The target was a CID domain-containing protein from Tylenchina, or possibly one domain of it. Its site was largely helical, with a hydrophobic patch beside a polar helix end and a charged tail. The binder was an antibody Fv, with its heavy chain (HC) and light chain (LC) each numbered sequentially. Residues without a chain label belong to the target. All structures and binding changes were predicted by a computational model, and none was measured.

Target sequence: MDSEVMITFNKALLSVTESKAPISKQKIFDITKAAMNAIRYFKHVVLAIEKFLVKCRSEHKLSGLYVMDSILRQAKKQYKHKDVFAPRFAVNLQNTFTNILTCDTNDRLKVVRVINLWQANEIFKDEK

Starting design: VH: QVQLVQSGAEVKKPGSSVKVSCKASGYNFSGLILHWVRQAPGQGLEWMGWIFAIVNLTQYNEKFKGRVTITADKSTSTAYMELSSLRSEDTAVYYCARLTRYHNYWGQGTTVTVSS VL: DIQMTQSPSSLSASVGDRVTITCKASQNIDNLWAWYQQKPGKAPKSLISSMNKLQSGVPSRFSGSGSGTDFTLTISSLQPEDFATYFCQQWYGGQLTFGQGTKVEIK

Predicted starting complex, target first:
Amino acid sequence: MDSEVMITFNKALLSVTESKAPISKQKIFDITKAAMNAIRYFKHVVLAIEKFLVKCRSEHKLSGLYVMDSILRQAKKQYKHKDVFAPRFAVNLQNTFTNILTCDTNDRLKVVRVINLWQANEIFKDEK
Amino acid sequence: QVQLVQSGAEVKKPGSSVKVSCKASGYNFSGLILHWVRQAPGQGLEWMGWIFAIVNLTQYNEKFKGRVTITADKSTSTAYMELSSLRSEDTAVYYCARLTRYHNYWGQGTTVTVSS
Amino acid sequence: DIQMTQSPSSLSASVGDRVTITCKASQNIDNLWAWYQQKPGKAPKSLISSMNKLQSGVPSRFSGSGSGTDFTLTISSLQPEDFATYFCQQWYGGQLTFGQGTKVEIK
Repeated sequence: MDSEVMITFNKALLSVTESKAPISKQKIFDITKAAMNAIRYFKHVVLAIEKFLVKCRSEHKLSGLYVMDSILRQAKKQYKHKDVFAPRFAVNLQNTFTNILTCDTNDRLKVVRVINLWQANEIFKDEK
Repeated sequence: QVQLVQSGAEVKKPGSSVKVSCKASGYNFSGLILHWVRQAPGQGLEWMGWIFAIVNLTQYNEKFKGRVTITADKSTSTAYMELSSLRSEDTAVYYCARLTRYHNYWGQGTTVTVSS
Repeated sequence: DIQMTQSPSSLSASVGDRVTITCKASQNIDNLWAWYQQKPGKAPKSLISSMNKLQSGVPSRFSGSGSGTDFTLTISSLQPEDFATYFCQQWYGGQLTFGQGTKVEIK
């Protein structure tokens, strides 16, 4: 039964590559909702997103980043200090950013903007 | 506590270069953006650029394109700002800073004087 | 590149006056702004970010507001210790920009 929420999430995530960039707001919303419904499997959700960002074509890197951003912001809004997504994503941030930065040149400033907003809003907690 | 400790004041001749250091402590240096901001005497604040050390990503103010280089040494938690081809109008106090909506930490500032 | 135009460049006011400083962004910045106070020889001090709250230790006479491109800092009853230069700043564009500053002098 719980594997069905992961099947739904994985199908929604794969659909990013099946349509033209840029990703629509509705598709971002649908993927985010599927990720929240799969919170019991948050490690698998994060891994799937990390693998997508490694493997996807340069034209989809920004779309993958927007999905990641939407999940991070929704999880923080909904779970606050109990959020599991930001800590889990933080484990592999260097590799994640390295792969996102292979985006199309036209998308690079939008990627940098998301990075700046995450930093300004302290989406990821500092280590002690 | 977060601390940003900068290198000491410098006097430079026009045409030379200056490299200011900023040693960070009390936070995850490589995982957070560090800014460089300067202020000429009697003038406002001027953003020079930032570094995101985890991936060695930099952004620069276009005004300084070609003259400013920001680097970091993650092993020592130290950032550097180098400004080349110095002019008298580069005389300023140079700050490193960690700036967010929630927390603002500034280095003590480094006075750079460019005179012949 | 987002320009921040601050006005006035300087002002003089009496203790007890209401003071308003304005800042205009060259485009919508999604309410991603801050105000700083700077006294001579010191690094800037954060006052208010984005309408949310005063920074620790900032008196309640300071308030910020704004939407779209227009943002204000208000000092409801000016005190002698408020003599300083004030700057607006934005985070929206991925590159920080500051207003040019407003010097507040007490009559």

In this initial baseline, CDR-H2 covered the patch around L93, F97, L101 and I115. CDR-H1 met Q119 and D126, CDR-H3 lay along A120 to E122, and CDR-L3 reached R113 and A120.

Predicted binding after HC I33->V and HC R98->N was worse than that of the baseline. In CDR-H1, valine still rested on Q119, but the backbone hydrogen bond to it disappeared. In CDR-H3, asparagine lost the arginine's marginal contact with Q119 and E122. Either edit could have been responsible, and new hydrogen bonds elsewhere did not compensate.

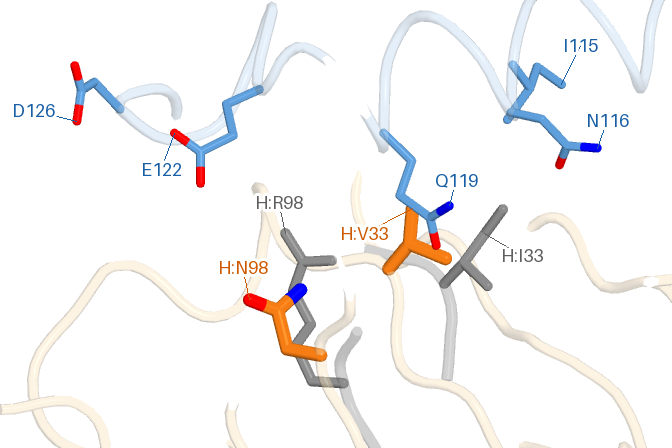
HC I33->V and HC R98->N near Q119 and E122, with old side chains gray, new ones orange and target residues blue. Dashes in these pictures mark polar contacts in a single prediction; the description keeps to bonds found in a majority of the models.

HC R98->L with HC T100->V rendered the binder far less potent in the model. HC T100 had lain against A120 and E122, hydrogen bonding to the latter, whereas valine, which has no hydroxyl, touched Q119 instead. Leucine only grazed Q119. Together the edits stripped polar groups from beside an acidic residue, a plausible reason for the loss.

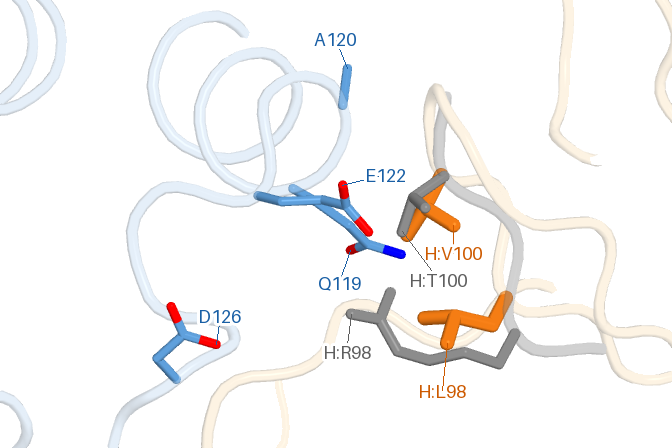
HC R98->L and HC T100->V near Q119, A120 and E122.

HC I54->H with HC R98->N was predicted to impair binding severely. In CDR-H2, histidine kept the isoleucine's contact with L93, left Q94, and hydrogen bonded to the A90 backbone. Asparagine again made no lasting contact, while HC F52 lost I115 and HC I33 lost its bond to Q119. A polar ring may have suited the patch poorly, although its effect was not isolated.

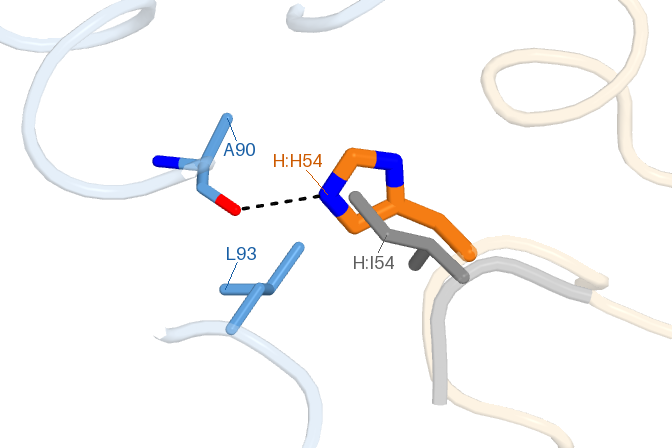
HC I54->H near A90 and L93, with the old binder laid onto the new pose.

Modelled binding after HC I33->V and HC V55->P fell below the baseline. Position 33 again lost its backbone bond to Q119. In CDR-H2, HC V55 had touched Q94, F97 and L101, but proline retained only F97. Both edits thinned local contacts, and proline may also have constrained the loop.

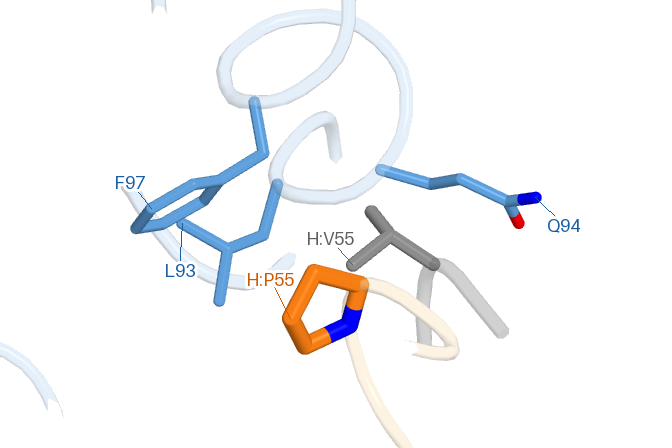
HC V55->P near L93, Q94 and F97, with the old binder laid onto the new pose.

HC V55->I left the binder about as potent as before in the prediction. Isoleucine kept Q94 and F97 and exchanged L101 for L93, apparently an even trade of hydrophobic contacts. The baseline retained valine.

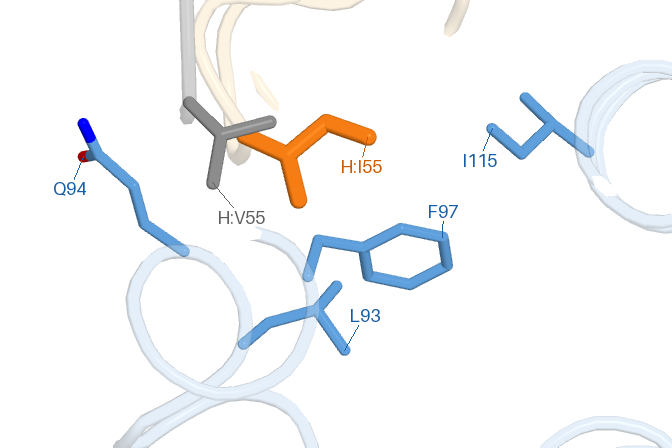
HC V55->I near L93, Q94 and F97, with the old binder laid onto the new pose.

HC G31->R was predicted to improve binding. This CDR-H1 position kept its backbone hydrogen bond to Q119, and the new side chain added one to the K125 backbone. Arginine's length probably let it reach the tail without sacrificing the existing bond, and its charge suited the acidic surroundings. This variant became the baseline.

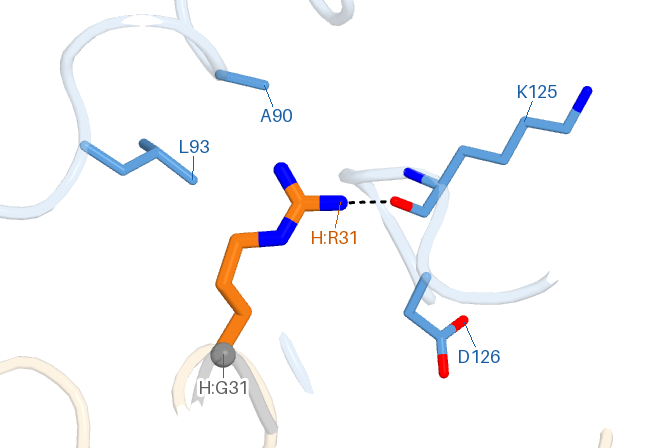
HC G31->R near A90, L93, K125 and D126.

Computed binding after HC L32->I and HC Y102->Q was on par with the baseline. Isoleucine lay against D126 as leucine had. In CDR-H3, glutamine kept the tyrosine's contact with E122 and replaced packing against N121 with a hydrogen bond to its backbone. The aromatic ring seemed dispensable here, but neither edit was kept.

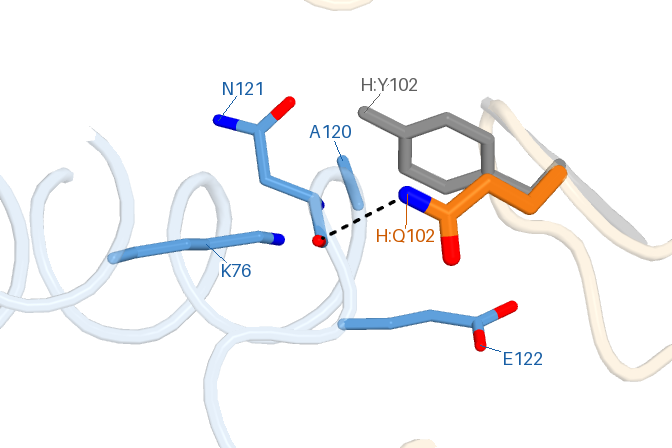
HC Y102->Q near N121 and E122.

HC F52->I with HC Y102->W made the binder less potent in the model. HC F52, in CDR-H2, had pressed against F97 and I115, whereas isoleucine only brushed I115 and Q119. Tryptophan preserved the tyrosine's contacts with N121 and E122. This pointed to position 52 as the likelier cause, without establishing it.

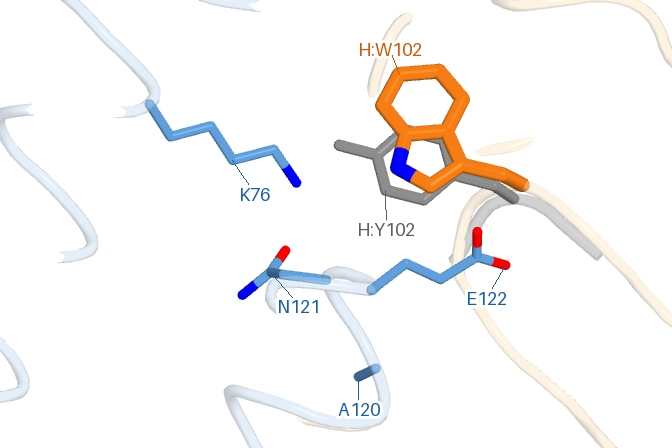
HC Y102->W near N121 and E122.

HC F52->L made little difference to predicted binding. Leucine gave up I115 but still reached F97, while HC I54 gained contact with F97 and HC L57 with V112. An aliphatic side chain apparently sufficed if the patch stayed covered. The baseline kept phenylalanine.

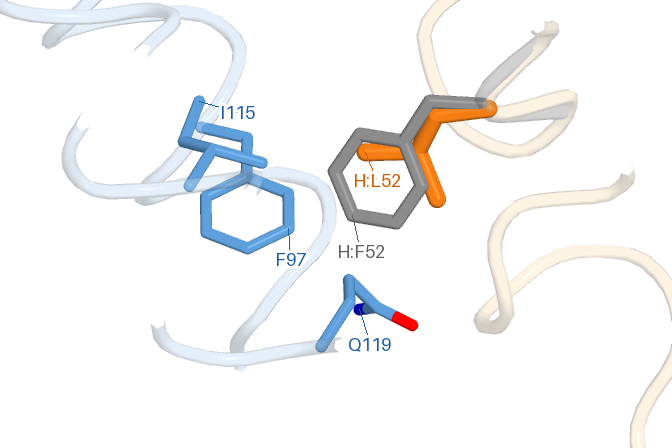
HC F52->L near F97, I115 and Q119.

Binding after LC Y92->F was predicted to roughly match the baseline. This CDR-L3 tyrosine had both leaned on R113 and hydrogen bonded to it, whereas phenylalanine scarcely met it. The interaction therefore seemed to contribute little, perhaps because water competed for it. The edit was not carried forward.

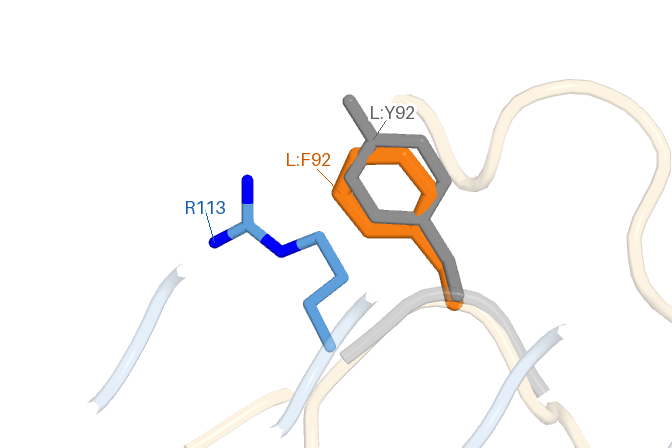
LC Y92->F near R113.

HC V55->Y with HC H103->R rendered the modelled binder much less potent. Tyrosine added Q94 to the valine's current contacts, F97 and L101. In CDR-H3, arginine replaced the histidine's hydrogen bond and packing at E122 with a salt bridge. However, HC F52 lost F97, HC I54 lost L93 and HC L32 lost D126. The larger side chains may have displaced their neighbours, though neither was tested alone.

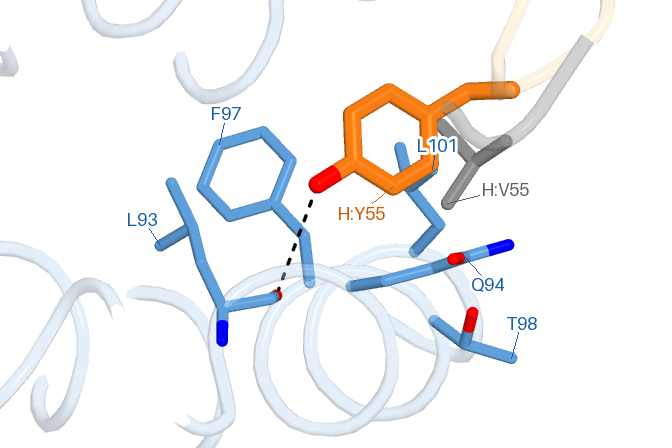
HC V55->Y near Q94, F97 and L101.

HC R101->N with LC G93->D improved predicted binding. In CDR-H3, asparagine reproduced the arginine's backbone bond and packing with A120 and its hydrogen bond to N121. In CDR-L3, aspartate made no stable contact, losing the glycine's backbone bond to N116. These local contacts did not explain the gain. Further away, HC V2 and HC Y27 met E127, and HC G26 formed a backbone bond with K128, so closer engagement of the tail may have helped. Both edits entered the baseline, their separate contributions unknown.

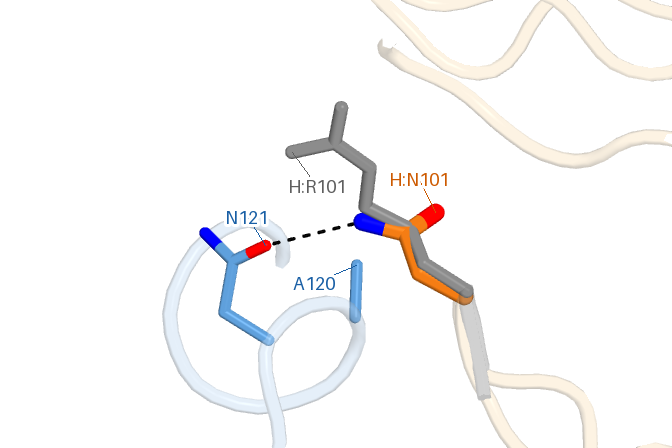
HC R101->N near A120 and N121.

Predicted binding after HC F52->V was far worse than that of the baseline. Valine lost F97 and only skimmed I115, and HC R31 lost both L93 and its backbone bond to Q119. Like isoleucine, and unlike leucine, valine branches close to the backbone and failed to reach F97, suggesting that reach mattered more than aromaticity.

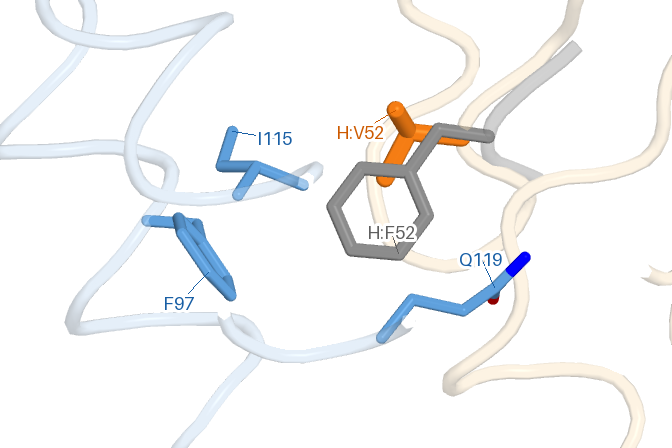
HC F52->V near F97, I115 and Q119.

LC Y92->N with LC G94->L lowered the binder's computed potency. Asparagine kept the hydrogen bond to R113 but not the packing. Leucine settled against V112 and R113, where the CDR-L3 glycine had merely grazed N116. Meanwhile, HC L57 lost L101, HC R98 lost its packing against E127 and LC W91 lost L117, suggesting that the new contact cost others.

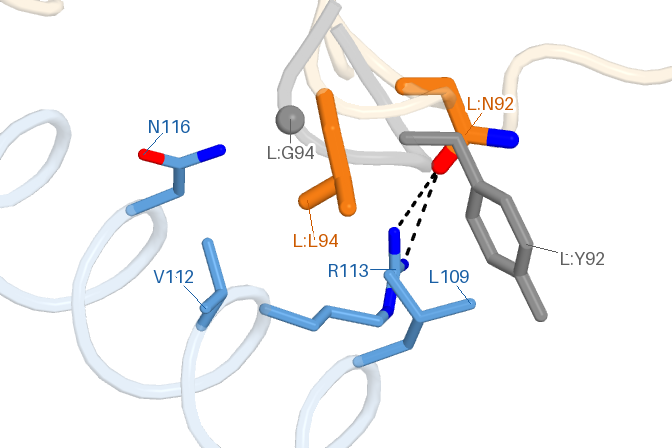
LC Y92->N and LC G94->L near V112, R113 and N116.

LC G94->L alone was predicted to impair binding. Leucine again reached V112, but HC R31 lost its backbone bond to Q119, and HC R98 lost its salt bridge with E122 and its packing against E127. This edit could thus account for the preceding loss, perhaps because the loop needed glycine's small size or flexibility.

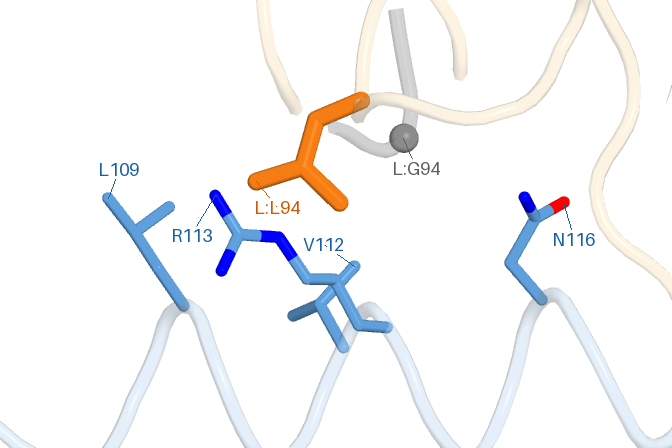
LC G94->L near V112, R113 and N116.

The best design carried HC G31->R, HC R101->N and LC G93->D. Its interface was modelled with confidence, and its predicted binding was far better than that of the starting design.

Final design: VH: QVQLVQSGAEVKKPGSSVKVSCKASGYNFSRLILHWVRQAPGQGLEWMGWIFAIVNLTQYNEKFKGRVTITADKSTSTAYMELSSLRSEDTAVYYCARLTNYHNYWGQGTTVTVSS VL: DIQMTQSPSSLSASVGDRVTITCKASQNIDNLWAWYQQKPGKAPKSLISSMNKLQSGVPSRFSGSGSGTDFTLTISSLQPEDFATYFCQQWYDGQLTFGQGTKVEIK

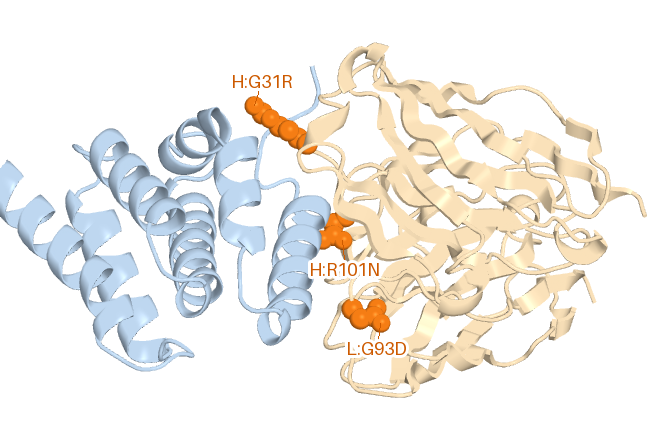
The whole final complex, with the target pale blue, the binder pale orange and side chains differing from the start as orange spheres.

At the patch formed by L93, F97, L101 and I115, the predictions favored a hydrophobic CDR-H2: phenylalanine or leucine at HC 52, isoleucine at HC 54, and valine or isoleucine at HC 55. From Q119 to E122, they favored a hydrogen-bond network made by the backbones of HC R31, HC I33 and HC N101, together with HC T100 and HC H103. HC 102 accepted tyrosine or glutamine. The acidic tail appeared to suit arginines, with HC R31 finally forming a salt bridge to D126, and HC R98 to E122 and E127. The bond from LC Y92 to R113 seemed optional.

The clearest edits to avoid, according to the predictions, were valine at HC 52 and leucine in place of LC G94. Replacing HC R98, HC T100, HC I33 or HC H103, or placing histidine at HC 54 or proline or tyrosine at HC 55, was also disfavored, though only ever in paired edits. Overall, the model favored extending polar contacts toward the tail while preserving the hydrophobic packing and backbone bonds already in place.